# Nanobody mutants against a LytTR family regulator

The target is a LytTR family transcriptional regulator from Emticicia.

Target sequence: MNANFNIKNDNLVRVGGHKKFNPSIIVLMEADINYTKVHLNSGKVIYVATNLKKLEERLATNVSFFRSHRSFIINLNHVINTCGEDTIQLANNKTVLVARRRKEALVQKLACLKMAV

Starting nanobody, numbered sequentially along its chain: QVQLQESGGGLVQAGGSLRLSCAASGRTFGVFGMGWFRQAPGKEREFVATVNLVFGRAVYADFVKGRFTLSRDNAKNMVYLQMNSLKPEDTAVYYCGAKGLFATGLRPEDFAYWGQGTQVTVSS

Predicted starting complex, target first:
């Protein structure tokens, strides 16, 4: 069962051009050489030119999104488990890295969420 | 700095049920997984079940699937192992273990904290 951190009435997130999505359907955003891959819970992948730095800024007020690595922003509502020392499993069998320096921030954020459940 | 206390063990006839409890106390901020291992005499400690305290997912060893159910109560820092349809080969000391967020393996060395164990004896 995926985590549900009670996100409701979400403002749409503009990921590139005129593309806007409800945050709840975004699983993760992944840097590619020339694009950002926006992975949706449906399994669809949307390619946008907007980089992760700008997307992170747009998401700054959304508590469910976390920049885990220079190549990844993840939605904590779609986390299934942790894998190994530095990876997180998300919905749709996606696995992403957590940079070493980001691990403590992730622990802090998840500890707060653990206390809420 | 984390203390684990098991309870609920005892003697039961084959086919019977027991419910084990494990209470965590102390500095539980960094505890993200809790679970159960067992050790029969002369054998290595073996994985039984674990649950992720944030995401609620439980994982079971193949030999216990369908007979045992692991549940949690985060408000009380408790996990419970409901053991049904018990067999003599389930006889063992059952240990509660706890681990941090990134200790994702199911081996004993992936668990940083342990209780003292509770004896489960299933007679034929």
């Amino acid at each position: 069962m995926n985590a549900n951190f009670n996100i409701k009435n979400d403002n749409l997130v503009r990921v590139g051009g005129h593309k806007k999505f409800n945050p709840s359907i975004i699983v993760l955003m992944e840097a590619d050489i020339n694009y950002t891959k926006v992975h949706l819970n449906s399994g669809k992948v949307i390619y946008v030119a907007t980089n992760l730095k700008k997307l992170e800024e747009r998401l700054a007020t959304n508590v469910s999104f976390f920049r885990s690595h220079r190549s990844f922003i993840i939605n904590l509502n779609h986390v299934i488990n942790t894998c190994g020392e530095d990876t997180i499993q998300l919905a749709n069998n996606k696995t992403v890295l957590v940079a070493r320096r980001r691990k403590e921030a992730l622990v802090q954020k998840l500890a707060c969420l653990k206390m809420a459940v | 700095q984390v203390q684990l206390q098991e309870s609920g063990g005892g003697l039961v006839q084959a086919g019977g049920s027991l419910r084990l409890s494990c209470a965590a106390s102390g500095r539980t901020f960094g505890v993200f997984g809790m679970g159960w291992f067992r050790q029969a005499p002369g054998k290595e400690r073996e994985f039984v079940a674990t649950v992720n305290l944030v995401f609620g997912r439980a994982v079971y060893a193949d030999f216990v699937k369908g007979r045992f159910t692991l549940s949690r109560d985060n408000a009380k820092n408790m996990v419970y192992l409901q053991m049904n349809s018990l067999k003599p080969e389930d006889t063992a000391v059952y240990y509660c273990g706890a681990k941090g967020l990134f200790a994702t393996g199911l081996r004993p060395e992936d668990f940083a904290y342990w209780g003292q164990g509770t004896q489960v004896t299933v007679s034929s």

Every structure and effect on binding here is a computed prediction, not a measurement.

## CDR1 and CDR2

Do F to W at position 29 and V to A at position 54 improve recognition of the target? In CDR1, F29 rests against target Q108 and A111; in CDR2, V54 meets target F5 and K114.

Result: Yes, predicted recognition improves, and both mutations are carried forward. W29 only grazes target A111 and K114, and A54 brushes target A3, F5 and L110. Binder L53 and F55 also lose some packing, so the contacts do not explain the gain.

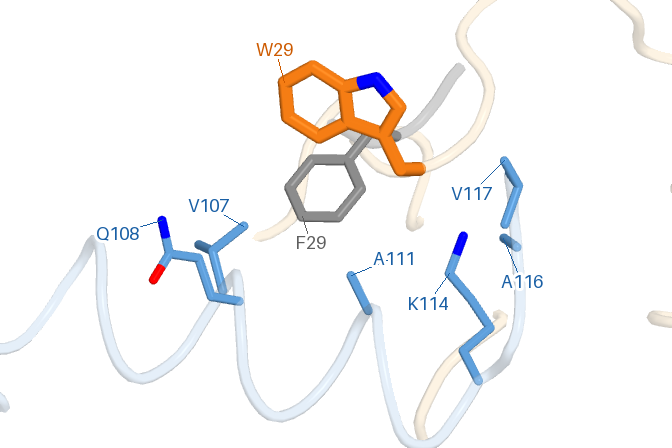
F to W at position 29 near target Q108, A111 and K114, with the old side chain gray, the new one orange and target residues blue. Each close-up shows one of several predicted models, with close polar atoms joined by dashes; the text goes by what most predictions agree on, which may be fewer bonds.

Is L to W at position 53 a gain-of-affinity mutation? In the best design so far, this CDR2 leucine lightly touches target A3 and K114.

Result: No, it reduces predicted affinity. No reliable binding arrangement emerges; the large indole ring may not fit.

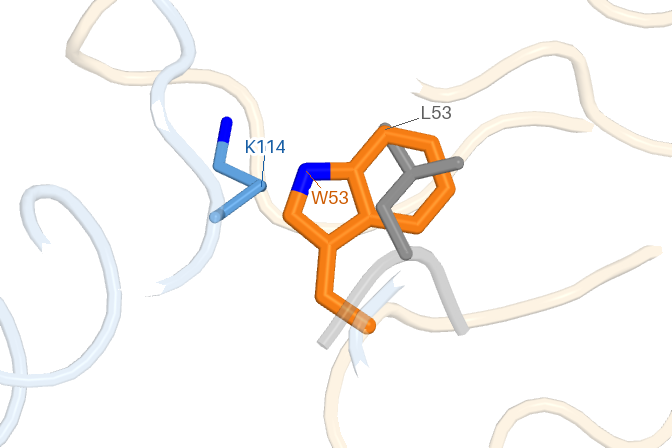
L to W at position 53, overlaid on the earlier pose beside target K114.

Is the mutant with F to L at position 55 worth synthesizing for tighter binding? This CDR2 ring lies against target F5, V79, I80 and L110.

Result: No, it is predicted to bind worse, and its placement is uncertain. Leucine is also hydrophobic, but probably cannot cover this nonpolar patch as a flat ring does.

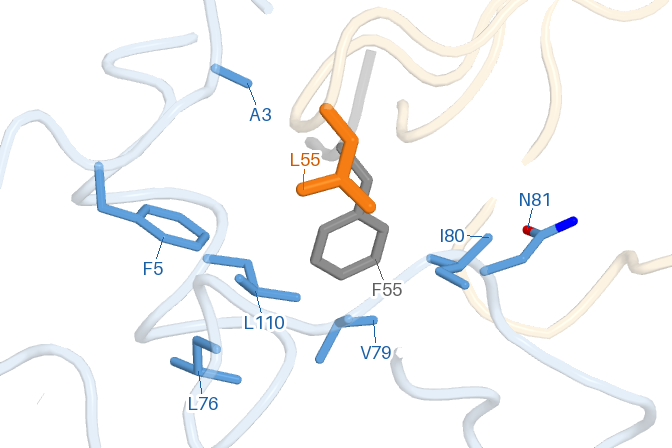
F to L at position 55, overlaid on the earlier pose among target F5, V79, I80 and L110.

Do V to Y at position 31 and L to N at position 53 improve binding? The backbone of V31, in CDR1, hydrogen-bonds to target K114, while L53 skims target A3 and K114.

Result: No, predicted binding is far worse, with no dependable pose. Added bulk at 31 or a polar group at 53 could disturb the loops.

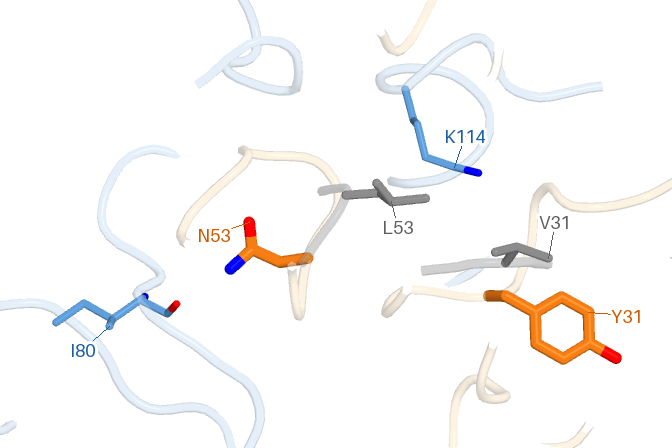
V to Y at position 31 and L to N at position 53, overlaid on the earlier pose near target I80 and K114.

Does binding survive V to A at position 31 and R to F at position 57 intact? V31 has its backbone bond to target K114, and R57, in CDR2, leans on target I80.

Result: No, predicted binding weakens, and the pose is unresolved. Alanine retains the backbone groups, so valine's side chain may help shape the loop, but either mutation could be responsible.

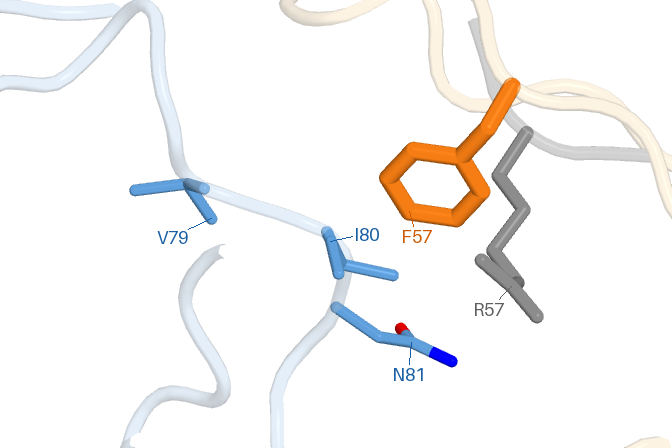
R to F at position 57, near target V79, I80 and N81.

Do F to W at position 32 and N to Y at position 52 improve recognition? F32, in CDR1, covers target V107, L110, A111 and K114 on a helix; N52, in CDR2, just reaches target N81.

Result: No, modelled recognition worsens, without a trustworthy pose. Both side chains grow, so crowding at either site is plausible.

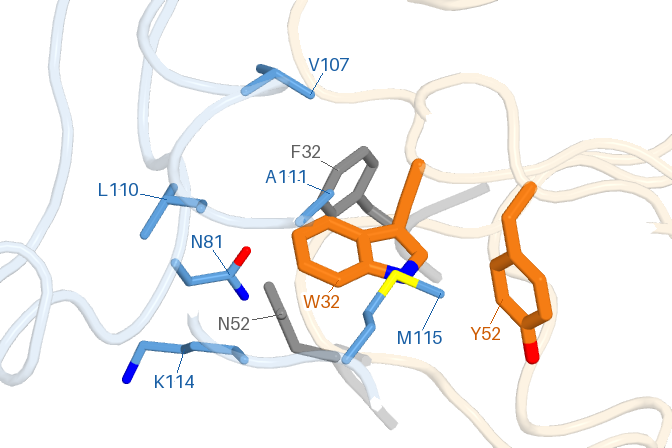
F to W at position 32 and N to Y at position 52, with target N81, V107, L110 and K114.

## CDR3 and its neighbouring loops

Are R to S at position 57 and T to S at position 104 a gain-of-affinity pair? R57 contacts target I80. In CDR3, T104 sits against target T82 and C83 and hydrogen-bonds to the target's G84 backbone.

Result: No, predicted affinity is about unchanged, and neither is kept. S57 grazes target M1, I80 and N81. S104 lies against target C83 and G84 without the hydrogen bond, suggesting that bond is dispensable.

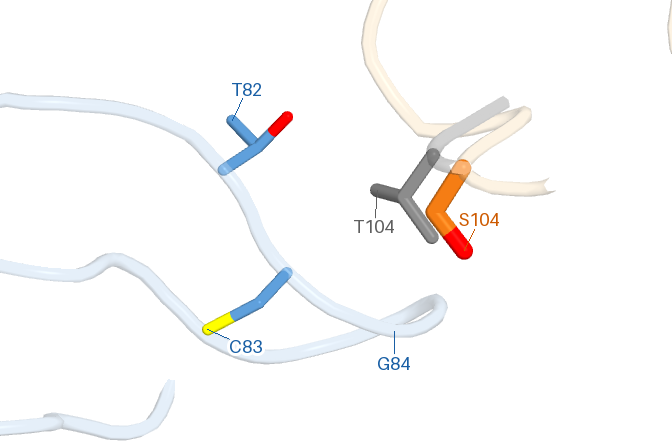
T to S at position 104, beside target T82, C83 and G84.

Is the mutant with F to V at position 32 and F to N at position 102 worth synthesizing? F32 covers the target helix around L110, and F102, in CDR3, presses against target T82, E85 and K103.

Result: No, it is expected to bind worse, and no clear pose forms. Removing two rings probably sacrifices buried surface, though their shares cannot be separated.

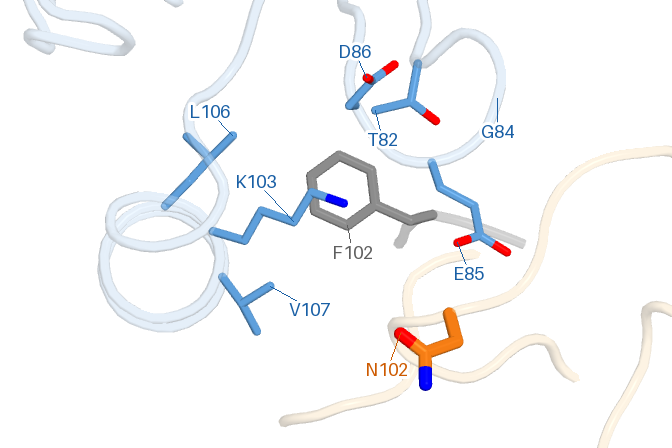
F to N at position 102, overlaid on the earlier pose near target T82, E85 and K103.

Do F to I at position 32 and R to S at position 57 improve binding? F32 spans target V107, L110, A111 and K114, while R57 meets target I80.

Result: No, predicted binding is far worse, and the placement is unreliable. S57 was tolerated in another pairing, so suspicion falls on isoleucine, whose branched shape may fit the helix poorly.

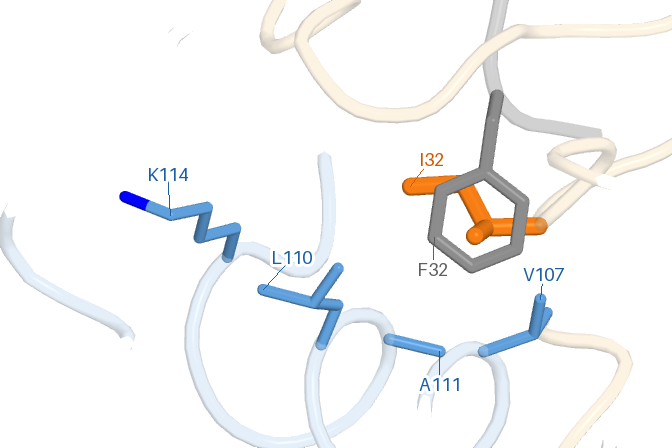
F to I at position 32, facing target V107, L110, A111 and K114.

## The target's helix and adjoining strand

Does binding survive V to M at position 31 and A to E at position 54 intact? The V31 backbone bonds to target K114, and A54 brushes target A3, F5 and L110.

Result: No, it weakens greatly in the prediction, leaving no settled pose. A charge beside those nonpolar residues could be costly, but every mutant replacing V31 has also fared worse.

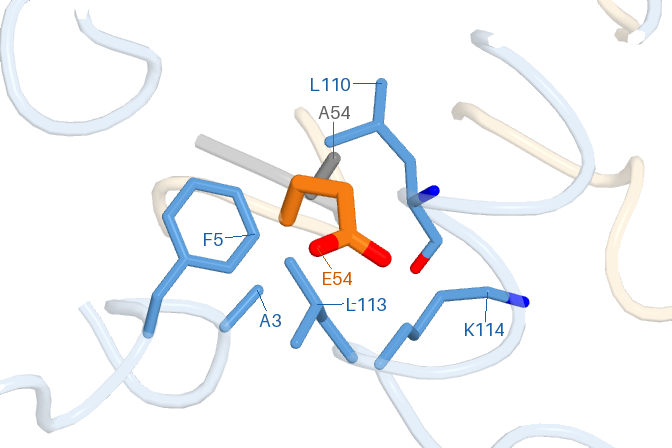
A to E at position 54, overlaid on the earlier pose near target A3, F5 and L110.

Does G to R at position 30 improve recognition? This CDR1 glycine has no lasting contact with the target.

Result: Yes, computed recognition improves, making this the best design so far. R30 forms a salt bridge with target E104, and framework N74 gains a hydrogen bond to the target's K114 backbone. The new charge pair probably helps offset two losses: R57's packing on target I80 and T104's bond to target G84.

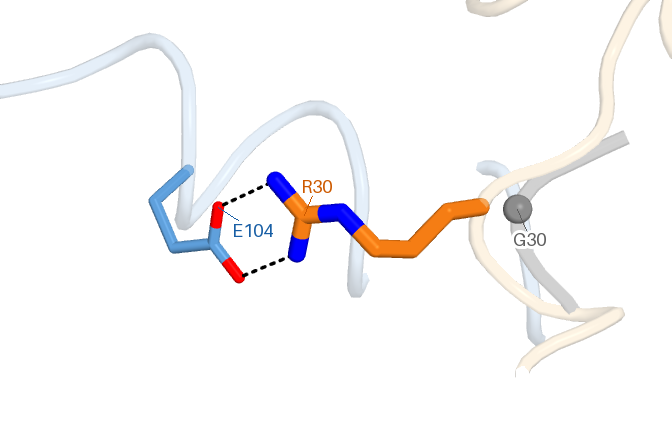
G to R at position 30, with target E104.

Are F to P at position 32 and F to Y at position 55 a gain-of-affinity pair? F32 lies along the target helix, and F55 now contacts target V79, I80, N81 and L110.

Result: No, predicted affinity drops sharply, with no credible pose. Proline removes a ring face and constrains the backbone, while tyrosine brings a hydroxyl to a mostly nonpolar patch; either could hurt.

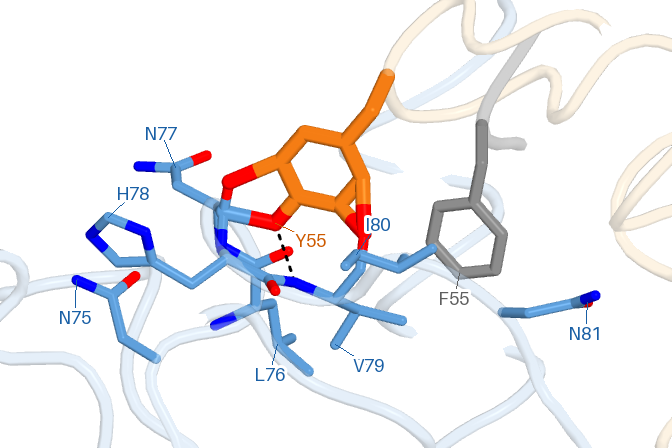
F to Y at position 55, near target L76, V79, I80 and N81.

Is the mutant with L to F at position 53 worth synthesizing? L53 now makes only a glancing contact with target K114.

Result: No, it is predicted to bind far worse, and its position is undetermined. Tryptophan also fared worse, as did asparagine in a pair, so leucine may support the loops in a way its target contacts do not show.

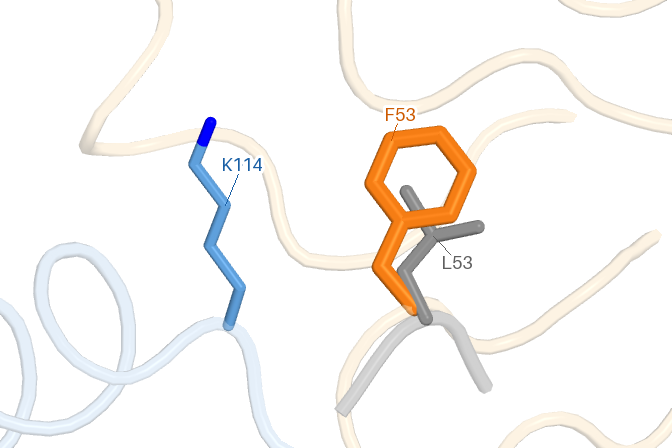
L to F at position 53, beside target K114.

Does R to Y at position 57 improve binding? In the best design so far, R57 has no persistent target contact.

Result: Yes, predicted binding improves, and the mutation is kept. Y57 settles against target N81, and binder N74 packs against target K114. V31's backbone bond and F55's contact with target N81 disappear. Tyrosine may offer the strand a firmer surface than flexible arginine; phenylalanine here was only tried alongside a V31 mutation.

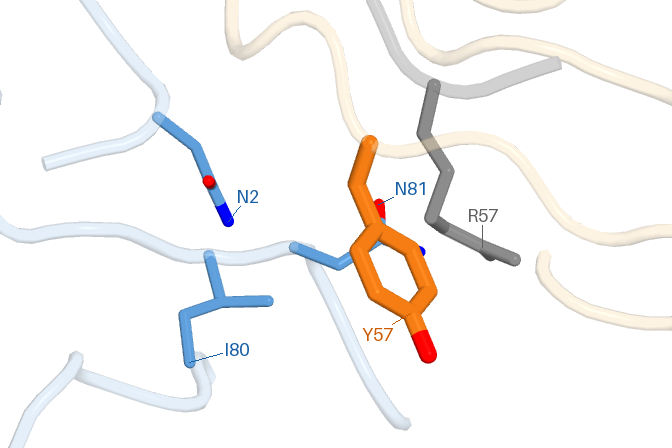
R to Y at position 57, near target N2, I80 and N81.

Does binding survive W to S at position 29 and A to S at position 103 intact? W29 now rests on target V107 and A111, while A103, in CDR3, makes no regular contact.

Result: Yes, and it is predicted to improve, so both are carried forward. S29 skims target A111 and K114, S103 makes no steady contact, and R30 gains packing on target V107. Removing the indole may make room for R30, but neither serine was tested alone.

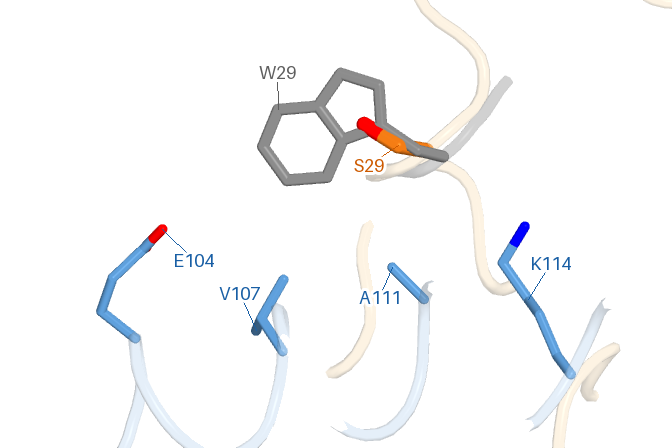
W to S at position 29, near target E104, V107, A111 and K114.

Do F to T at position 102 and T to S at position 104 improve recognition? F102 nestles among target T82, E85, V98 and K103; T104 lies along target T82, C83 and G84.

Result: No, predicted recognition is far worse, with no convincing pose. S104 was tolerated in an earlier pair, so losing the ring at 102 is the likelier cause.

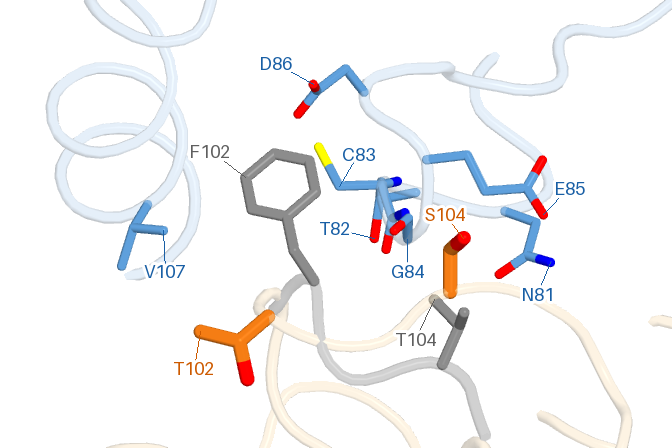
F to T at position 102 and T to S at position 104, with target T82, C83, G84 and E85.

## What this target wants from a binder

The overall best design carries S29, R30, A54, Y57 and S103. Its predicted binding is far better than the start's, and its interface is modelled with confidence.

Final sequence: QVQLQESGGGLVQAGGSLRLSCAASGRTSRVFGMGWFRQAPGKEREFVATVNLAFGYAVYADFVKGRFTLSRDNAKNMVYLQMNSLKPEDTAVYYCGAKGLFSTGLRPEDFAYWGQGTQVTVSS

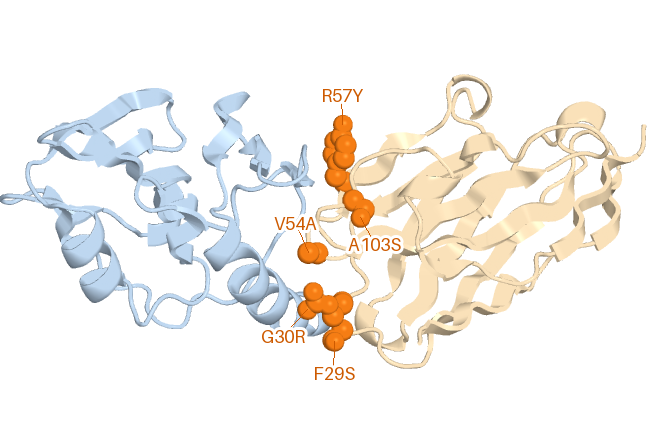
The final complex, with the target pale blue, the binder pale orange and side chains that differ from the start as orange spheres.

The predictions favor phenylalanine at three binder positions: 32 against the target helix, 55 on target F5, V79 and L110, and 102 among target T82, E85, V98 and K103. Only 55 was mutated alone. Binder L101, never varied, adds hydrophobic packing on the helix and a backbone bond to target T82.

Around this core, they favor a positive charge at 30 for target E104, tyrosine at 57 against target I80 and N81, and small residues at 29 and 54, though those two changed only in pairs. Binder T28 and N74 hydrogen-bond to target K114, and N52 to target N81.

The predictions argue against replacing the three phenylalanines or putting an aromatic ring at 53. Less certainly, they discourage changing V31, enlarging N52 or placing a negative charge at 54.